A proline in a surface loop, flanked by a glutamate and an arginine, is the most distinctive residue of the site examined here. The target, a cyclase family protein from Halobacteria, also presents nearby aspartates, a phenylalanine and two helices that end in glycine-containing turns.

Target sequence: MTLLDLTRRVETGMPTYPGDPPVTVESHADFDADGYRVSRLELGTHAGTHVDAPAHTEPDGATLDDFPVEDLRFTARAIDCRDAGARGRIGPDAIPEHLEPRVDFLVFRTGWDDEWGTERMTDHPALAPETARACADRGLSVGIDALSPDPTGGDDVPAHHAILGAGLLVVENLRGLDALPTDRTFDLYVMPLRVDADGAPARVVADAETGLIRRRDER

Starting minibinder, 64 residues: MKFTERQYARFEYMLEYTREELGLDPDEEEEFLQLIEEAKNAFEAFRALRALIRRVERRARRRR

Predicted starting complex, target first:
Amino acid sequence: MTLLDLTRRVETGMPTYPGDPPVTVESHADFDADGYRVSRLELGTHAGTHVDAPAHTEPDGATLDDFPVEDLRFTARAIDCRDAGARGRIGPDAIPEHLEPRVDFLVFRTGWDDEWGTERMTDHPALAPETARACADRGLSVGIDALSPDPTGGDDVPAHHAILGAGLLVVENLRGLDALPTDRTFDLYVMPLRVDADGAPARVVADAETGLIRRRDER
Amino acid sequence: MKFTERQYARFEYMLEYTREELGLDPDEEEEFLQLIEEAKNAFEAFRALRALIRRVERRARRRR
């Protein structure tokens, strides 16, 4: 069993979505003065690798408190979208037609985790609105290795509305997706802080050796 | 009608796939249909059907 950690490090001054609260990790107590260590974290609910609950963009949407822990474990497939390029469109053809029925999460690998903290970070590819609607129509939550499944800096968030409006989840700022298989399912664990809120930072972990339904040989 | 034609087609695909790839005994097949009828919306239907499919997968892996 090998667990793949898809989670960004939390650190002072890390990149955030434009306009979001800054992140700080500061000493509160130290050995010299106090005999032990305590740190204070200050961050927004959408800092780093995090999960969006419906309440993020939907006025009557559920918060994270409405999702029992069993709803935060997924059977996932990864989609290689690196050919989309800067500000590229991920169309509905990216979704496999014959997706295994137990799959409830799609991870979109754009390669933009390599742009973390660079000038190009906001130039990530995004889901076309019809792609997001297709995910919602199939009951699929989504994850992406970029700031957002929607274009950053736009006036509207149609992918958020489609997915979160259907009561599903969005996971953003994943990293390390190159280690995920693209030809089979894997287990995905999205473990956020337990908070009654619109989203929270989450430890996101994949187990690529379990959760498979293998097709039978034709003969 | 509680679900769209697309959603019903998706549920039918899920049933057929599970039957062909894993096998369903009669009570599992009946449960599949009951979950669709009882669900309040598509999200609840997908969640319930996926839980059943996971149970069927575990049964199939035991190798009887």

All structures and binding outcomes were computed, and none was measured. The starting design had no reliably predicted position on the target. Each mutant was made from, and compared with, the best design so far, termed the template.

## Tyr17Phe

The first change removed the hydroxyl from Tyr17, in helix 1 of the binder, which had no assignable contacts. The mutant was predicted to engage the target about as strongly as the template did and was set aside. Its placement remained uncertain.

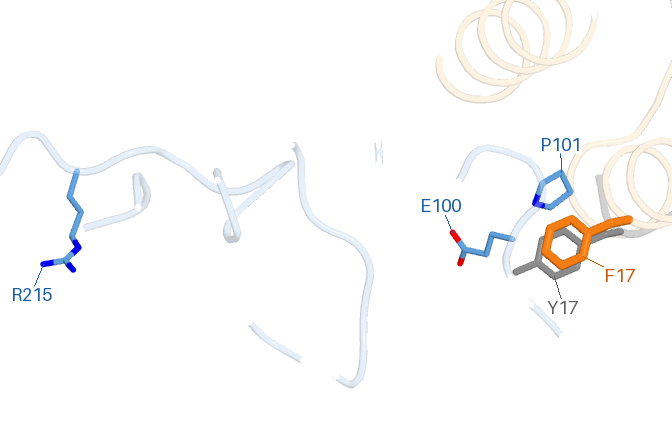
Tyr17Phe near target Glu100, Pro101 and Arg215, with the old side chain gray, the new one orange and target residues blue. Each close-up shows one of several predicted models, with close polar atoms joined by dashes; the text goes by what most predictions agree on, which may be fewer bonds.

## Met14Trp

Met14, also in helix 1 and without defined contacts, was replaced by bulky tryptophan. By the model's reckoning, this mutant was a weaker binder than the template. Neither could be placed reliably, so contacts offered no explanation.

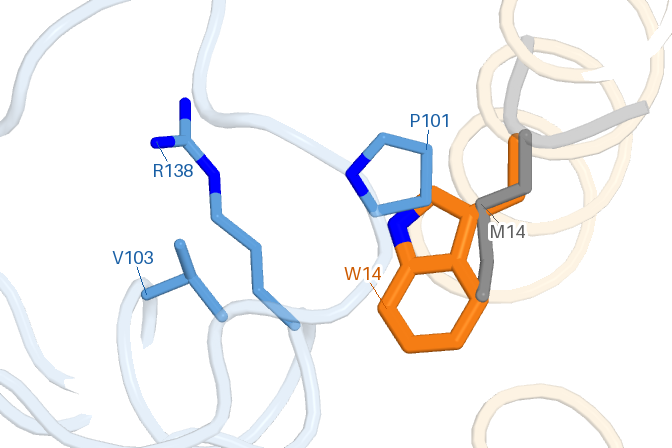
Met14Trp with target Pro101, Val103 and Arg138.

## Phe43Arg

In helix 3, Phe43, which had no established partner, became arginine. The predicted effect was to improve binding, and the mutant became the template. Arg43 lay against target Phe67 and Gly167, formed a salt bridge with Asp71 and hydrogen bonded to the Gly167 backbone. A polar residue probably suited this partly charged patch better than an aromatic ring.

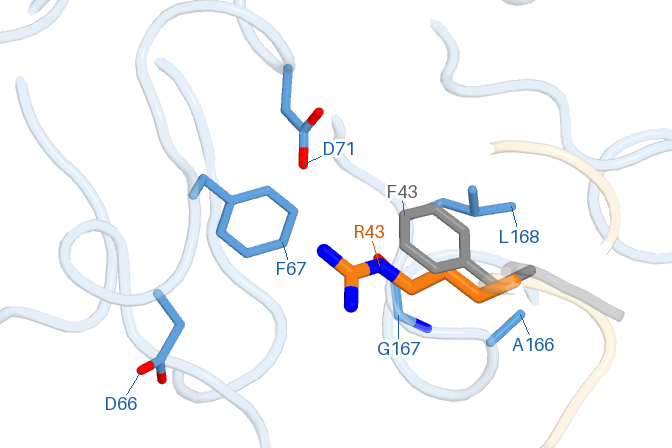
Phe43Arg with target Phe67, Asp71 and Gly167.

## Arg43Gln

Neutral glutamine then replaced Arg43, the partner of target Phe67, Asp71 and Gly167. In the model, the mutant engaged the target about as strongly as the template, which was retained. Gln43 rested against target Leu168 instead, suggesting that the salt bridge was dispensable.

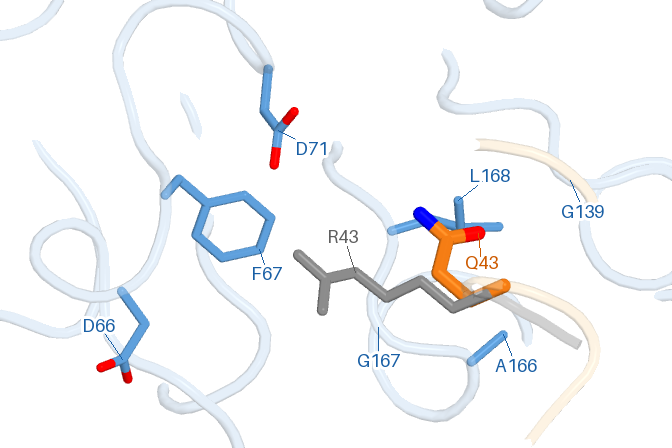
Arg43Gln with target Phe67, Asp71, Gly167 and Leu168.

## Arg6His

Arg6 in helix 1, which only grazed target Asp137, was changed to histidine. The model judged this mutant about as good a binder as the template, and it was not adopted. His6 made fuller contact with Asp137, to no evident benefit.

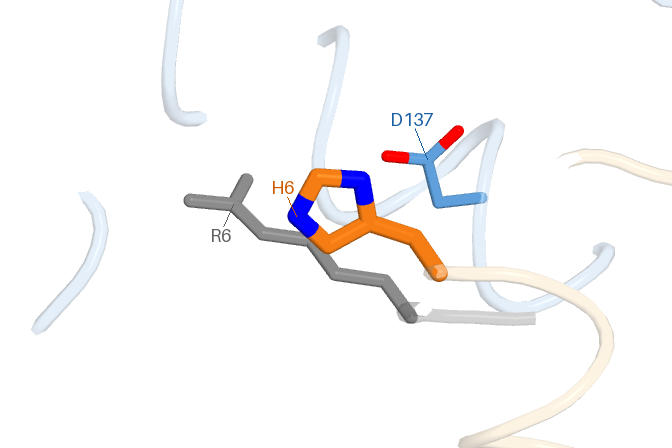
Arg6His beside target Asp137.

## Arg6Gly

The same arginine, at the fringe of target Asp137, was next reduced to glycine. This greatly improved predicted binding, and the change was carried forward. Gly6 scarcely met Asp137, but binder Thr4 gained a hydrogen bond to that residue. Binder Arg10 gained one to the target Glu100 backbone and escaped the like charge of target Arg138. Two links were lost, from binder Tyr13 to the target Leu99 backbone and from binder Arg54 to target Asp104. Since histidine had not helped, removing bulk may have been what let helix 1 settle more favorably.

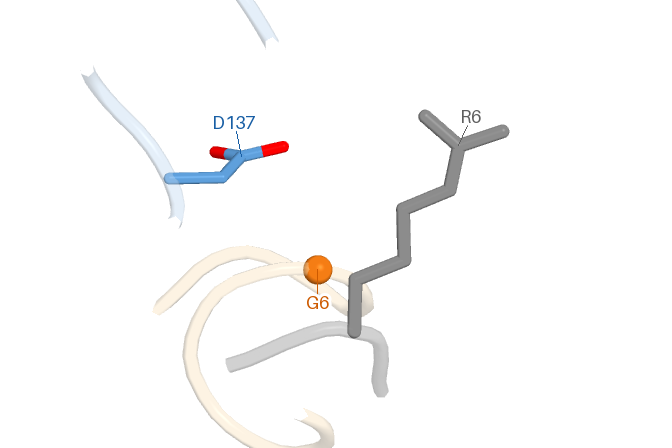
Arg6Gly beside target Asp137.

## Phe46Pro

Proline replaced Phe46 in helix 3, which lay across target Asp137, Arg138 and Gly139. The mutant was predicted to engage the target far less strongly than the template did. It could no longer be placed reliably, plausibly because proline both removed the broad ring and disturbed the helix.

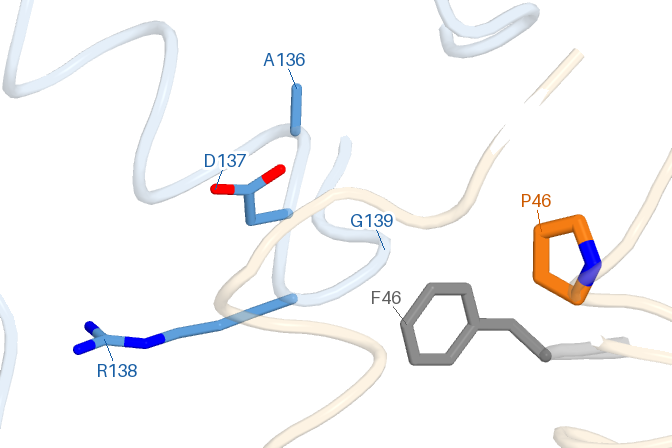
Phe46Pro laid onto the earlier design's pose, with target Asp137, Arg138 and Gly139.

## Gln7Ala

Gln7 in helix 1, which rested on target Asp137, was shortened to alanine. By the model's reckoning, the mutant was a far weaker binder than the template. Ala7 hardly reached Asp137, suggesting that a methyl group was too short to maintain the contact.

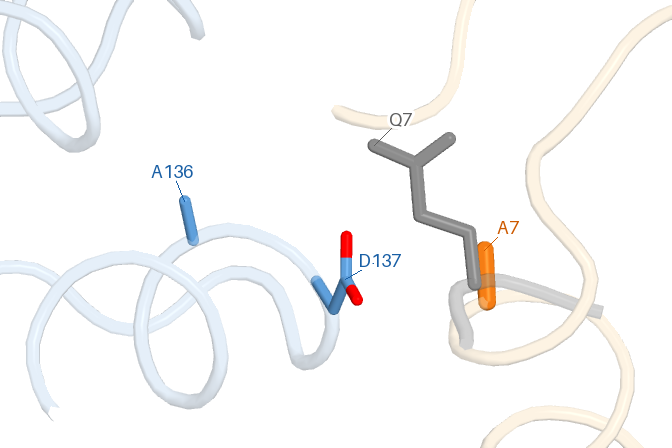
Gln7Ala with target Ala136 and Asp137.

## Met14Lys

Binder Met14, which now sat against target Pro101, was changed to lysine. The computed effect was a large reduction in binding relative to the template. No dependable placement emerged, perhaps because a charged side chain was poorly suited to covering the nonpolar proline ring.

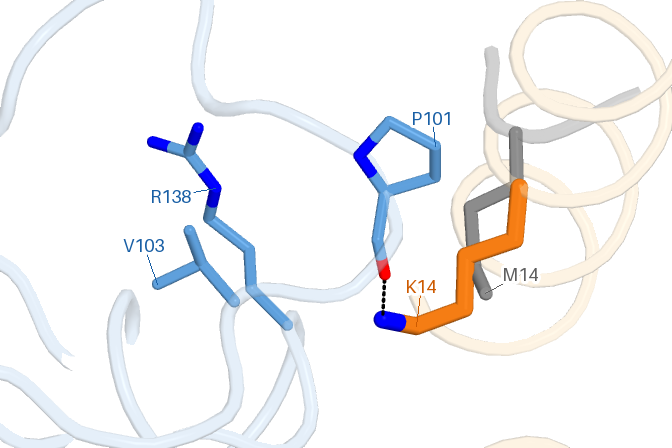
Met14Lys with target Pro101, Val103 and Arg138.

## Tyr13Ile

Tyr13 in helix 1, lightly touching target His98 and Leu99, became isoleucine. The modelled mutant engaged the target much less strongly than the template did. Ile13 held no consistent contact, while binder Arg10 lost its hydrogen bonds to the target Leu99 and Glu100 backbones and approached the positive target Arg138. The tyrosine may therefore have helped to position Arg10.

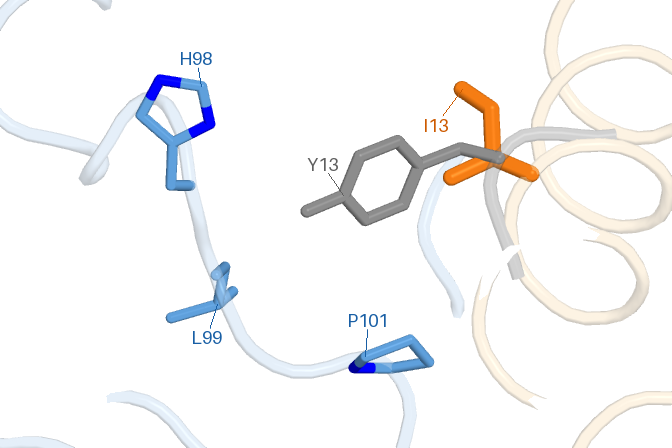
Tyr13Ile with target His98, Leu99 and Pro101.

## Met14Ala

Binder Met14, lying on target Pro101, was trimmed to alanine. The model rated this mutant a much weaker binder than the template. Ala14 still touched Pro101, but the binder shifted: Thr4 lost its hydrogen bond to target Asp137, Gln7 its packing there, and Arg10 its bond to the target Leu99 backbone. Taken with the tryptophan and lysine mutants, this suggested a need for a flexible nonpolar side chain of intermediate size.

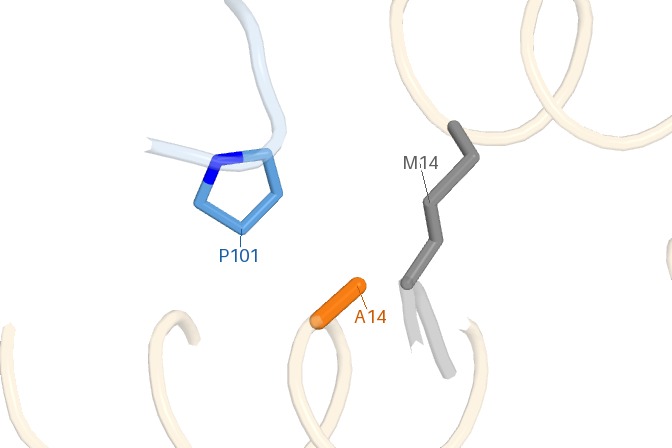
Met14Ala beside target Pro101.

## Arg43Trp

Tryptophan replaced binder Arg43, which contacted target Phe67 and Gly167 and paired with Asp71. The change reduced predicted binding relative to the template. Trp43 only skimmed target Asp71, Ala166 and Gly167, although binder Tyr17 gained contact with target Glu100. As with phenylalanine, an aromatic ring seemed a poor fit here.

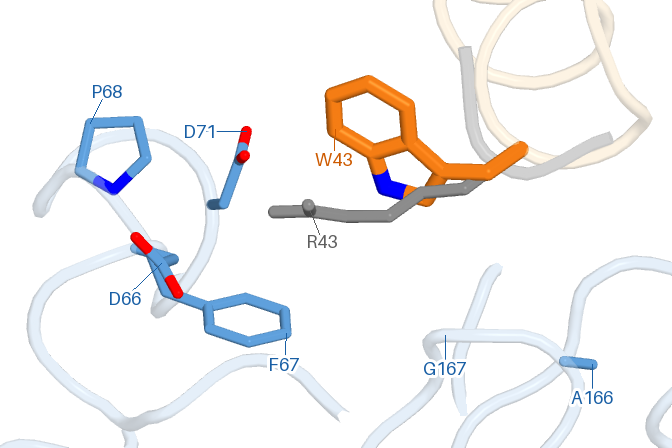
Arg43Trp with target Phe67, Asp71, Ala166 and Gly167.

## Arg50Trp

Arg50 in helix 3 was changed to tryptophan. The arginine had hydrogen bonded to the target backbone at Pro101, Val103, Arg138 and Gly139 while lying against Arg102 and Asp104. The mutant was expected to engage the target less strongly than the template did. Trp50 kept the packing but only the Pro101 bond, and binder Arg43 lost contact with target Gly167. The indole's single donor presumably could not replace the several of a guanidinium group.

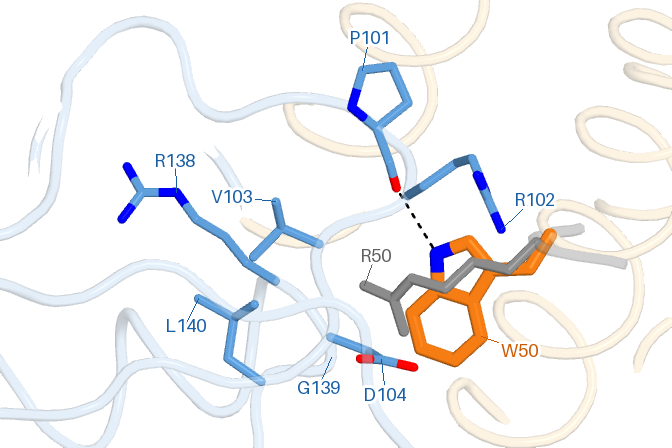
Arg50Trp with target Pro101 to Asp104, Arg138 and Gly139.

## Arg43Gly

Binder Arg43, still contacting target Phe67, Asp71 and Gly167, was changed to glycine. By the model's reckoning, the mutant was a stronger binder than the template, which it replaced. Gly43 formed a main-chain hydrogen bond with the backbone of target Ala166. Binder Gln7 gained a bond to the target Ala136 backbone, and binder Tyr13 and Arg47 settled against target Pro101 and Phe67, respectively. Losing the side chain probably allowed a closer approach than any larger residue tried.

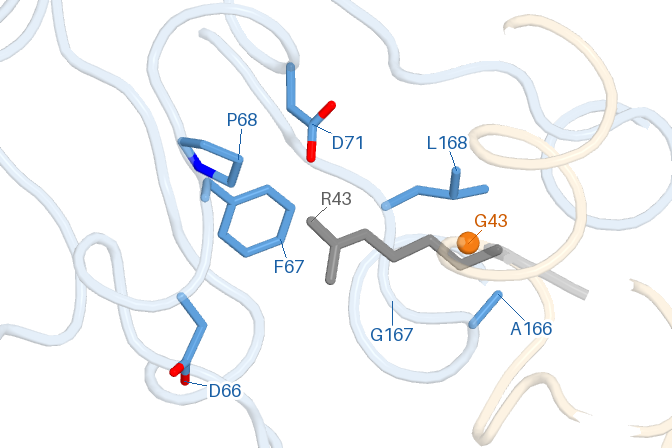
Arg43Gly with target Phe67, Asp71, Ala166 and Gly167.

## Gln7Lys

Lysine replaced binder Gln7, now bonded to the target Ala136 backbone and resting on Asp137. The effect was a sharp reduction in predicted binding relative to the template. Lys7 found no lasting partner, and binder Thr4 lost its bond to target Asp137. Binder Arg10 gained a salt bridge with that aspartate but gave up its contacts with target Leu99 and Arg138. Both reach and a neutral amide thus appeared to matter at position 7.

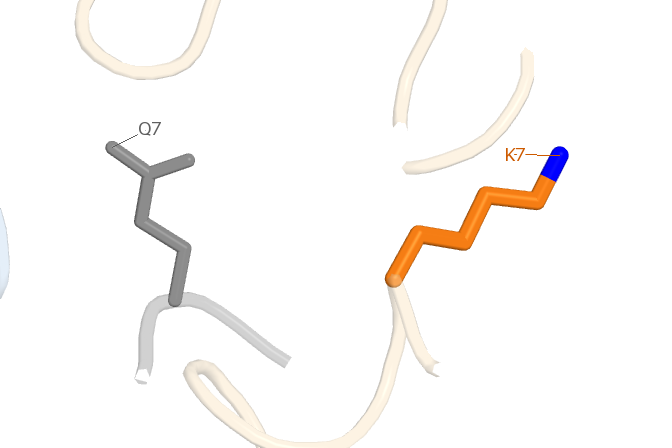
Gln7Lys, with the old binder laid onto the new pose and no target residue near enough to draw.

## Arg50Met

Binder Arg50, which linked the target backbone around Pro101 and Arg138, became methionine. The mutant was computed to engage the target less strongly than the template did. Met50 touched only target Arg102, and binder Phe46 lost contact with target Asp137. A long side chain apparently did not suffice without hydrogen bond donors.

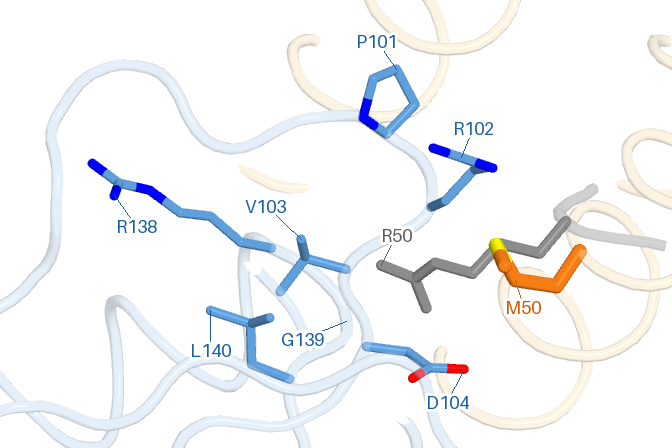
Arg50Met with target Pro101 to Asp104, Arg138 and Gly139.

## Phe46Leu

Binder Phe46, spanning target Asp137 to Gly139, was changed to leucine. The model made this a far weaker binder than the template. Leu46 met only Gly139, and the binder shifted, with its Thr4, Gln7 and Arg10 making new contacts while hydrogen bonds from Thr4 to target Asp137 and from Arg10 to target Leu99 disappeared. Because leucine favors helices, the missing flat ring was the likelier cause.

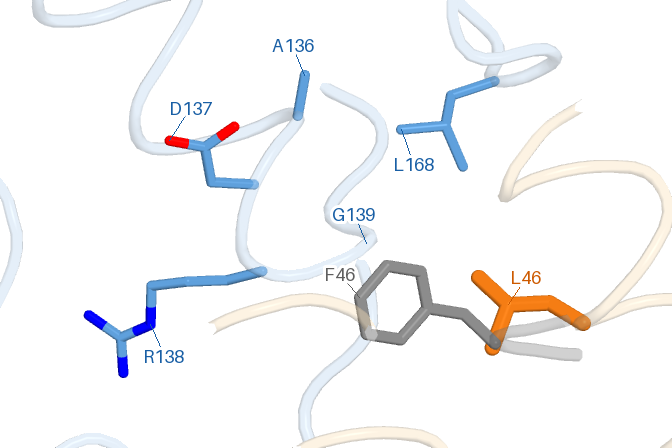
Phe46Leu with target Asp137, Arg138, Gly139 and Leu168.

## Arg61Ala

Arg61, late in helix 3 and without a persistent target contact, became alanine. The change did essentially nothing to predicted binding, and the template was kept. Ala61 likewise stayed clear of the target, consistent with a position outside the interface.

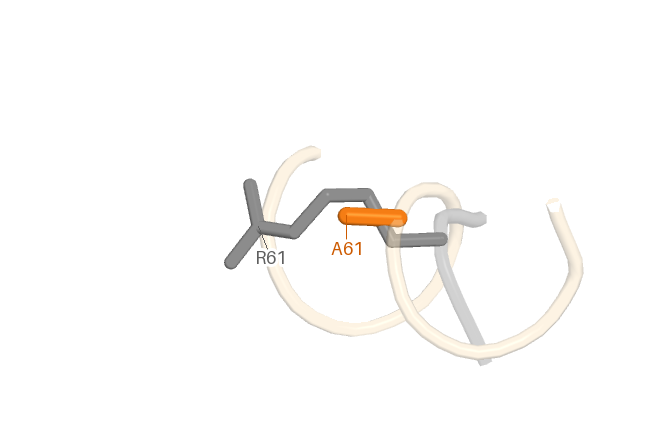
Arg61Ala, with no target residue near enough to draw.

## The resulting interface

The best design was the Arg43Gly mutant, which differed from the start by Arg6Gly and Phe43Gly. It had a confidently modelled interface and was predicted to bind far better than the starting design.

Final sequence: MKFTEGQYARFEYMLEYTREELGLDPDEEEEFLQLIEEAKNAGEAFRALRALIRRVERRARRRR

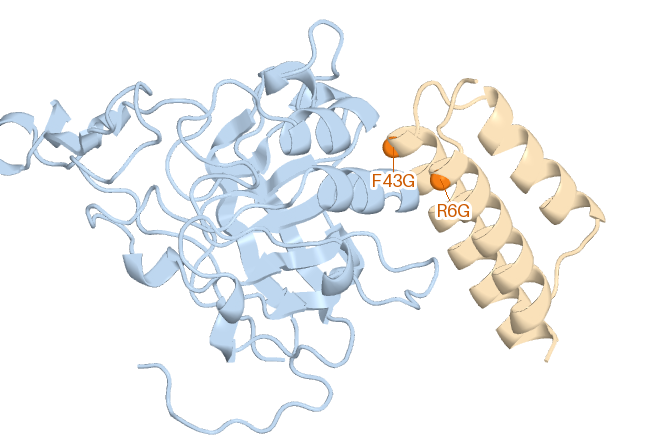
The final complex, with the target pale blue, the binder pale orange and the positions changed from the start as orange spheres.

The predictions favored a binder that met the target's backbone with hydrogen bond donors and covered its proline with nonpolar surface. In helix 1, Gln7 supplied a neutral amide beside target Ala136 and Asp137, while aromatic Tyr13 and flexible Met14 joined Tyr17 on target Pro101. In helix 3, the preference was for a flat ring at position 46, over target Asp137 to Gly139, and for arginine at position 50, bridging two stretches of target backbone. Binder Thr4, Arg10, Arg47 and Arg54 added polar links to target Asp137, Leu99, Asp71 and Asp104, respectively, although none was varied.

Glycine was favored at binder positions 6 and 43, probably because it left room for neighboring contacts. The predictions argued against aromatic bulk at 43, alanine or lysine at 7 and 14, tryptophan at 14, and giving up the rings at 13 and 46 or the guanidinium group at 50.